A binder at this site has to cover exposed aromatic side chains while accommodating the acidic and basic residues around them, which are costly to bury without a partner. The target was a CBS domain-containing protein from Burkholderiaceae, and the binder was a 113-residue nanobody. All structures and binding outcomes here were computed predictions, not measurements.

Target sequence: MHHVHEIMSRDVVNVTPNDTIQHAAELMRRYDVGSLPVCQNHRLIGMITDRDLAVRALSTGCPANTPVRDFASTDVQWCFDDDDVDAVQQRMATAQVRRMPVVDHDKNLVGALSLGDIATRADSASRDEVANTLEGVSQPRMH

Starting nanobody: EVQLVESGGGVVQPGGSLRLSCVASRIMSNLNFMAWYRQTPGNQRDWLATIPIGRPPKYADSVKGRFTVSRDNAKNTVYLQMNSLRPEDTALYYCRDLDKDYWGQGTLVTVSS

Computed backbone of the complex, before any changes:
């Protein structure tokens, strides 16, 4: 059993509800992400997506200085830092999300978990387990 | 204004049981993301249990198997059932709405040695 904090990314870019939607878009572009956690006093309170900005804000002509709170969703898919990674992966698949904010038990944002993070951990664990127990399954040809 | 009210604390012998209640104002909390903590003098509040909507409860290792958290939406109340109580469980117990970041004022549990 592995916990989320063992594989999660700890450097997470976020916005506050008072940040502008222009600032959120700039961060999405700069960090090549389609969504940002919305936090107040370090605590996760929502998410804002590039779809929110394009479909809801731009289509209605909202000014660029409109606050993030006007478009952020509060129904957020998140996980605890001590959740089981395999259970979270199943939730991500069901919810069709590739990236999930990670919180502690005070709901402080402490990281993010991506499918890439999980795949990197799964490859390492699988190779170690195969090397230790099933040497014939992998193709351990040395070059 | 009062948002969360804990009750059910008291004095109990070791090995005993106690059920705490946390009643929320229906206007201020929908019980979607509730948690219990405890605090002994001079220490920080320790997380005990969380009950998020639509997901199984989670428990701190120190109380797992002895404490059970539950929700009654009709009464707008969250409960903490405490079994097999020990003297080290003596503390002030708080509920918290993690979405709104509201705290109750606490209810005292004393496990007599």
């Amino acid at each position: 059993m592995h916990h989320v904090h063992e594989i999660m990314s700890r450097d997470v870019v976020n916005v506050t509800p008072n940040d502008t939607i222009q600032h959120a878009a700039e961060l999405m572009r700069r960090y090549d992400v389609g969504s940002l956690p919305v936090c107040q006093n370090h605590r996760l309170i929502g998410m804002i997506t590039d779809r929110d900005l394009a479909v809801r804000a731009l289509s209605t002509g909202c000014p660029a200085n409109t606050p993030v709170r006007d478009f952020a969703s509060t129904d957020v898919q998140w996980c605890f830092d001590d959740d089981d990674v395999d259970a979270v992966q199943q939730r991500m698949a069901t919810a069709q999300v590739r990236r999930m904010p990670v919180v502690d038990h005070d709901k402080n944002l402490v990281g993010a978990l991506s499918l890439g993070d999980i795949a990197t951990r799964a490859d390492s664990a699988s190779r170690d387990e195969v090397a230790n127990t099933l040497e014939g399954v992998s193709q351990p040809r040395m070059h | 204004e009062v948002q969360l009210v804990e009750s059910g604390g008291g004095v109990v012998q070791p090995g005993g049981s106690l059920r705490l209640s946390c009643v929320a104002s229906r206007i201020m909390s929908n019980l979607n993301f509730m948690a219990w903590y405890r605090q002994t003098p001079g220490n920080q509040r320790d997380w005990l249990a969380t009950i998020p909507i639509g997901r199984p409860p989670k428990y701190a290792d120190s109380v797992k198997g002895r404490f059970t958290v539950s929700r009654d939406n009709a009464k707008n109340t969250v409960y903490l059932q405490m079994n097999s109580l020990r003297p080290e469980d003596t503390a002030l117990y708080y509920c918290r709405d993690l979405d709104k970041d509201y705290w109750g004022q606490g209810t005292l549990v004393t496990v007599s040695s």

Numbering runs sequentially along each chain, not by an antibody scheme, and residues belong to the nanobody unless marked as the target's.

At the start, F33 in CDR1 and T50, P52, R55 and K58 in CDR2 surrounded the aromatic patch of target W78 and F80. K58 also paired with target D82 and D83. Framework residues Y37 and W47 met the target loop running from H105 to K107, while CDR3 reached both that loop and target R43.

## Variant 1: T50A and D99P

Together, T50A and D99P were predicted to be highly unfavorable for binding. T50 had rested against target F80, and D99 in CDR3 had formed a salt bridge with target K107. Alanine offers less surface, while proline removes the charge and restricts the backbone. The variant could not be placed reliably, so the responsible mutation was unclear. The starting sequence remained the working design.

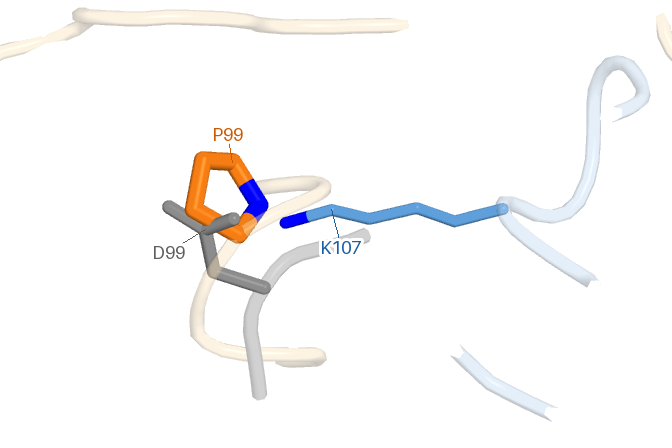
D99P beside target K107, with the old side chain in gray, the new one in orange and the target in blue. In every panel, a dashed line is a polar contact in that particular model; the text goes by what most predictions agree on, which may be fewer bonds.

## Variant 2: R55F and D99S

Modelled with the target, the variant carrying R55F and D99S seemed a far weaker binder and was dropped. R55 had lain against target W78 and R91 and hydrogen-bonded to the tryptophan's backbone. No dependable pose emerged, but phenylalanine cannot donate that bond, and serine cannot replace the salt bridge from D99 to target K107.

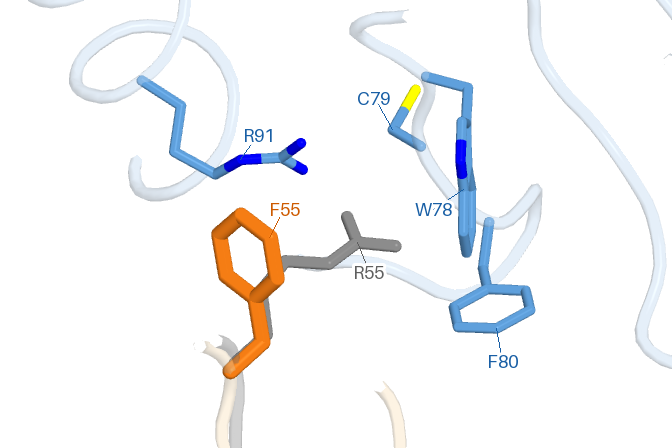
R55F laid onto the earlier pose, with target W78, C79, F80 and R91.

## Variant 3: F33W and L98D

When F33W and L98D were introduced, the predicted complex became much weaker, and the pair was rejected. F33 had touched target W78, F80 and K107, while L98 in CDR3 had leaned on target D106. The new binding geometry was uncertain. Aspartate may have been repelled by its acidic neighbor, but this variant could not separate that effect from the larger ring at position 33.

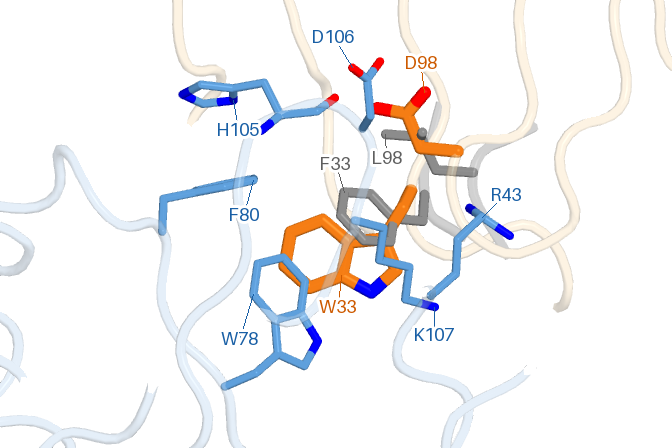
F33W and L98D laid onto the earlier pose, with target R43, W78, F80, H105, D106 and K107.

## Variant 4: F33G and R55K

With F33G and R55K, the binder was predicted to underperform the working design, which stayed unchanged. Glycine gave up all the packing of F33. Lysine stayed against target W78 and R91 but lost arginine's hydrogen bond to the target backbone, showing that conserving a charge need not conserve an interaction. L98 also came away from target D106.

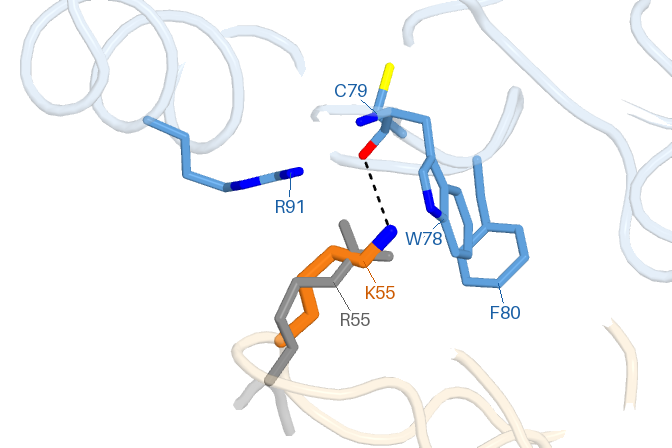
R55K with target W78, C79, F80 and R91.

## Variant 5: L98M

In the predictions, the L98M variant looked like a better binder than the working design. Like leucine, methionine lay against target D106 and hydrogen-bonded through its backbone to target R43. The gain appeared nearby, where D101 formed a salt bridge with target R43. The flexible, unbranched side chain may have let CDR3 settle more favorably. L98M was carried forward.

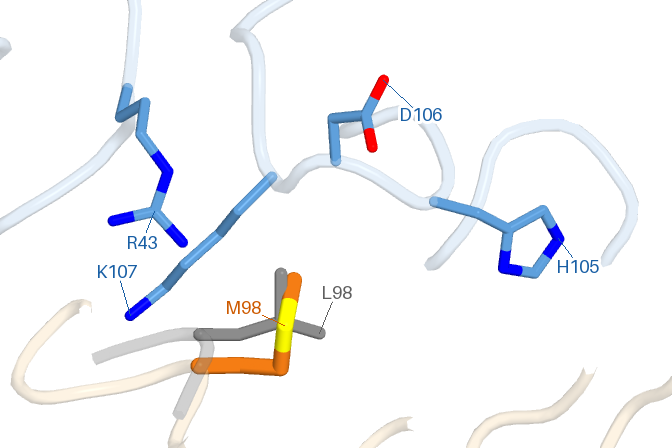
L98M with target R43, H105, D106 and K107.

## Variant 6: F33W and I53T

The variant with F33W and I53T was computed to engage the target more strongly than the working design did. W33 kept the contacts with target W78, F80 and K107, and P52 now reached target F80. Position 53 in CDR2 made no lasting contact before or after.

The broader ring plausibly suited the aromatic patch, although an indirect contribution from threonine could not be excluded. This result also made L98D the likelier problem in variant 3. Both F33W and I53T joined the working design.

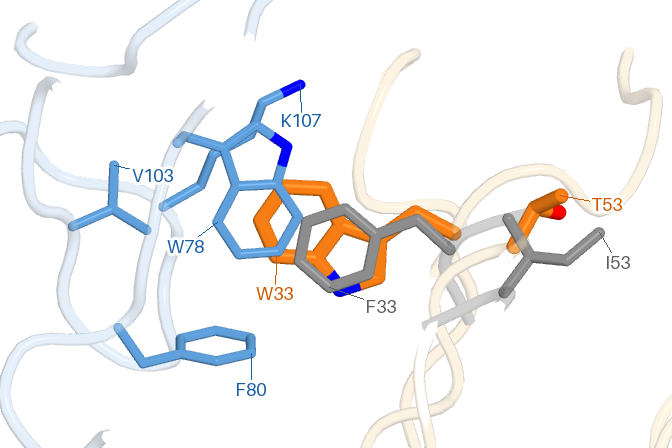
F33W and I53T with target W78, F80, V103 and K107.

## Variant 7: W33L and R55W

W33L with R55W was unfavorable for predicted binding, and neither was kept. Leucine still touched target W78 and K107 but no longer reached target F80. W55 lay against target W78 and R91 without arginine's hydrogen bond. P52 also lost target F80, and Y37 lost its hydrogen bond to target D106. Either mutation could have caused the decline.

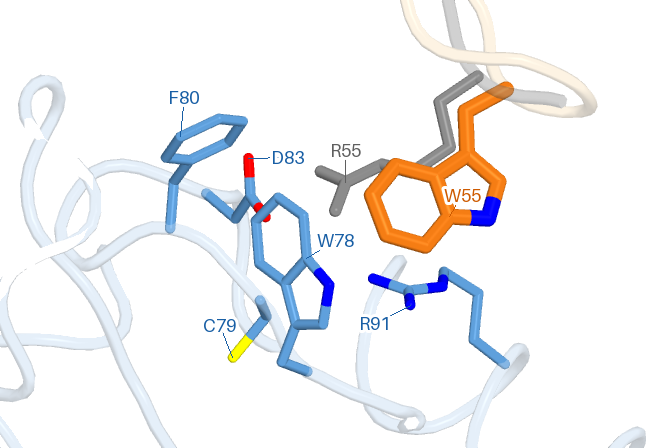
R55W with target W78, C79, F80, D83 and R91.

## Variant 8: N32D and M98D

In the modelled complex, the variant with N32D and M98D appeared to bind far more weakly, so it was set aside. N32 in CDR1 had no stable partner, whereas M98 had rested on target D106 and made backbone hydrogen bonds to target R43 and K107. No trustworthy arrangement was found for the variant. Repulsion at position 98 would fit both this result and variant 3, though neither isolated it.

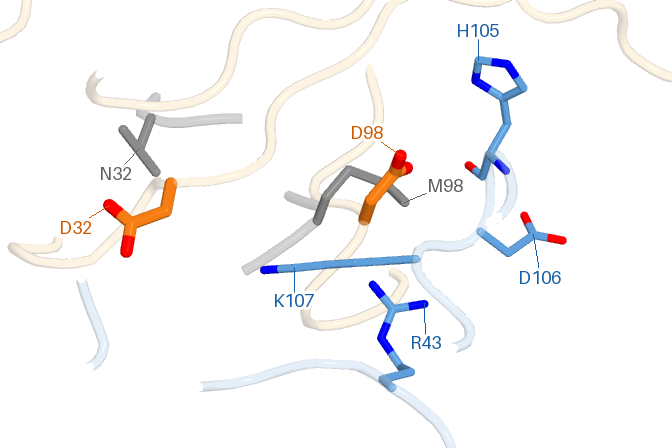
M98D and N32D with target R43, H105, D106 and K107.

## Variant 9: P57L

With P57L alone, the binder fell short of the working design in predicted binding and was not adopted. Neither proline nor leucine at this CDR2 position made sustained contact with the target, yet P52 lost its packing against target F80. Replacing a rigid proline may have shifted the loop and changed how its other residues were presented.

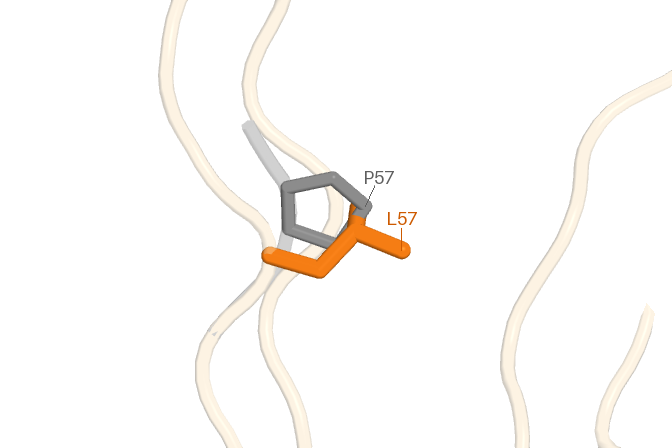
P57L, with no target residue close enough to be drawn.

## Variant 10: R55S and R96S

Introducing R55S and R96S made the computed complex far weaker, with no reliable pose, and both were discarded. R55 had sat near target R91, and R96 in CDR3 near target R43, so serines would remove some like-charge repulsion. However, R55 had also gripped target W78, and R96 had formed a salt bridge with target D106. Losing these interactions probably outweighed any relief.

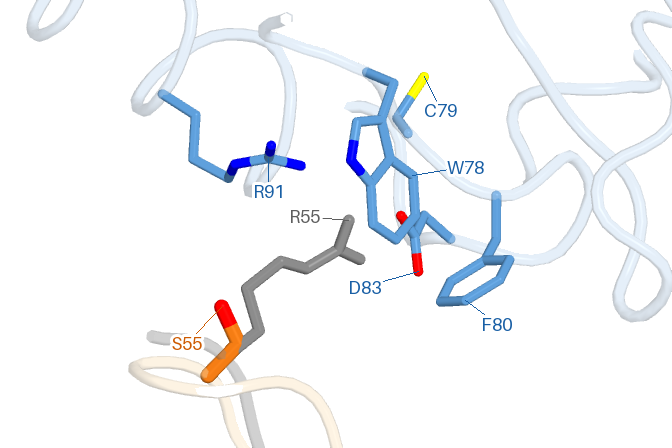
R55S laid onto the earlier pose, with target W78, C79, F80, D83 and R91.

## Variant 11: P52V and P57L

The variant combining P52V and P57L looked like a better binder than the working design when modelled. Valine kept the contacts with target W78 and F80. W33 additionally reached target V103 and T50 gained a hydrogen bond to target H105, while K58 left target F80.

Because P57L alone had been unfavorable in the same background, the improvement depended on P52V, either by itself or in cooperation with L57. Replacing both prolines may have allowed CDR2 to reseat. Both mutations were carried forward.

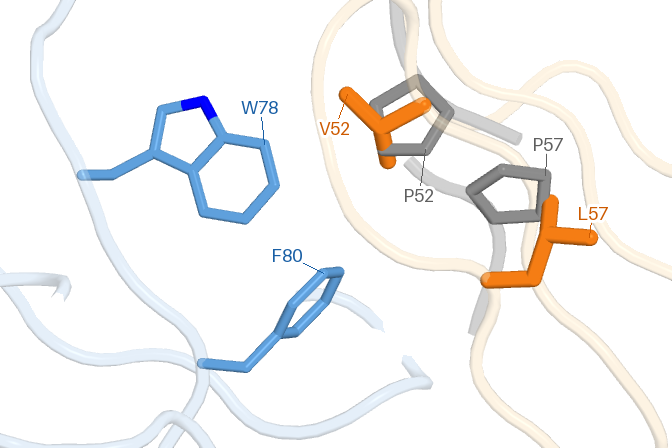
P52V and P57L with target W78 and F80.

## Variant 12: M98D and K100N

The variant with M98D and K100N was predicted to engage the target less strongly than the working design, which was retained. D98 kept the backbone hydrogen bond to target R43 but lost the one to target K107, along with the packing on target D106. Position 100 had no persistent contact either way. Elsewhere, W33 lost target V103, T50 lost target F80, and the salt bridge from D101 to target R43 broke. An acid beside target D106 was again a plausible cause.

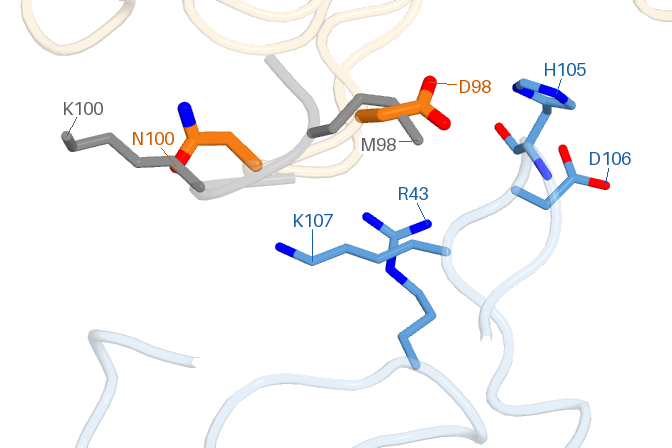
M98D and K100N with target R43, H105, D106 and K107.

## Variant 13: R96W

R96W was computed to be strongly unfavorable for binding and was rejected. By now R96 lacked its earlier salt bridge and merely sat near the like-charged target R43. Tryptophan packed against target R43 and D106, while K58 regained target F80 and M98 leaned on target K107. However, M98 lost its backbone bond to target R43, W33 lost target V103, and T50 lost target F80. The bulky ring seemed to gain contacts by disturbing the surrounding fit.

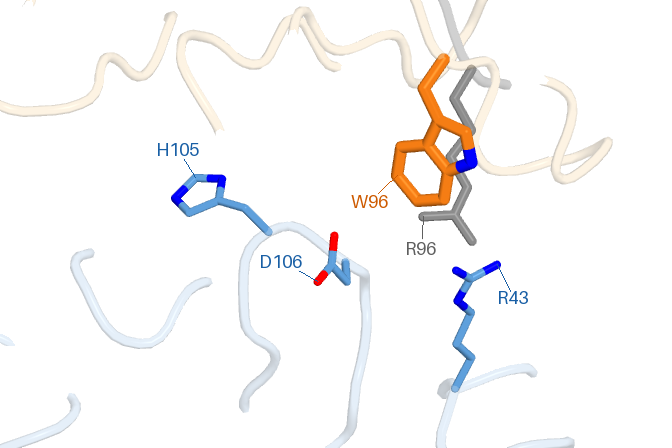
R96W with target R43, H105 and D106.

## Variant 14: R55E

Modelled in the complex, the R55E variant seemed a weaker binder and was not kept. Glutamate turned the like-charge encounter with target R91 into a salt bridge, but it came close to target D83 and gave up both the packing and the hydrogen bond at target W78. Complementing one nearby charge apparently did not repay those costs.

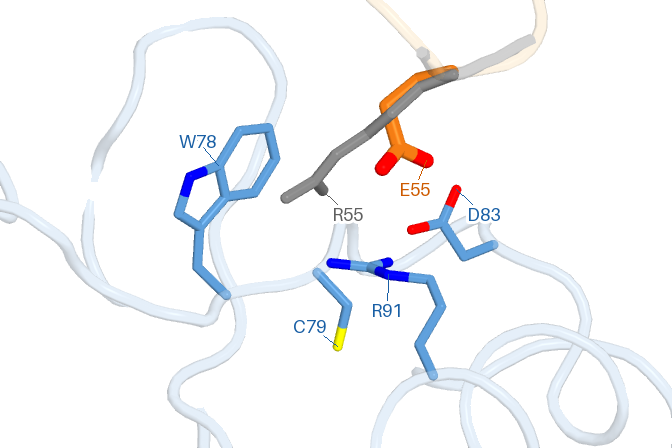
R55E with target W78, C79, D83 and R91.

## Variant 15: M28I and W33D

When M28I and W33D were introduced, the predicted complex was weaker, and the working design stood. Position 28 in CDR1 had no regular target partner in either form. D33 formed a salt bridge with target K107 but gave up tryptophan's broad packing. Hydrogen bonds from Y37 to target D106 and from T50 to target H105 disappeared, and V52 left target F80. New packing by R55, K58 and M98 apparently did not compensate.

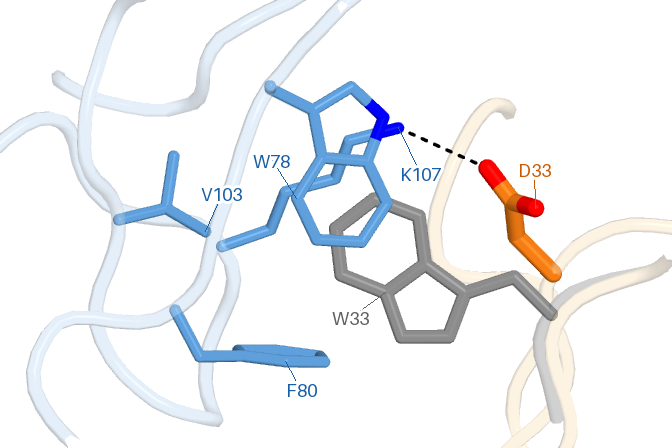
W33D with target W78, F80, V103 and K107.

## The resulting design

The best design was variant 11, which carried F33W, P52V, I53T, P57L and L98M. It was predicted to bind far better than the starting nanobody, with a confidently modelled interface.

Final sequence: EVQLVESGGGVVQPGGSLRLSCVASRIMSNLNWMAWYRQTPGNQRDWLATIVTGRPLKYADSVKGRFTVSRDNAKNTVYLQMNSLRPEDTALYYCRDMDKDYWGQGTLVTVSS

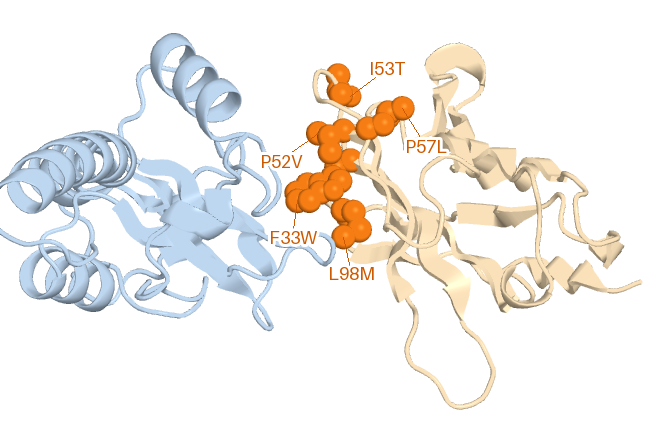
The final complex, with the target in pale blue, the binder in pale orange and side chains that differ from the start as orange spheres.

The predictions favored broad nonpolar coverage of target W78 and F80, supplied by tryptophan at position 33 and valine at 52, the latter tested only alongside L57. At position 55 they favored arginine, which both packed against target W78 and hydrogen-bonded to its backbone. At 98 they favored flexible, uncharged methionine against target D106.

Around this core, Y37, W47 and T50 held target H105, and salt bridges joined K58 to target D82 and D83, D99 to target K107, and D101 to target R43. None of these nanobody residues was tested alone, so their individual importance remained uncertain.

The predictions disfavored tryptophan at 96 and every variant that shrank residue 33, replaced R55 or D99, or put aspartate at 98, although most of those mutations came paired with another. They also argued against trading packing on the target's aromatic patch for a new salt bridge.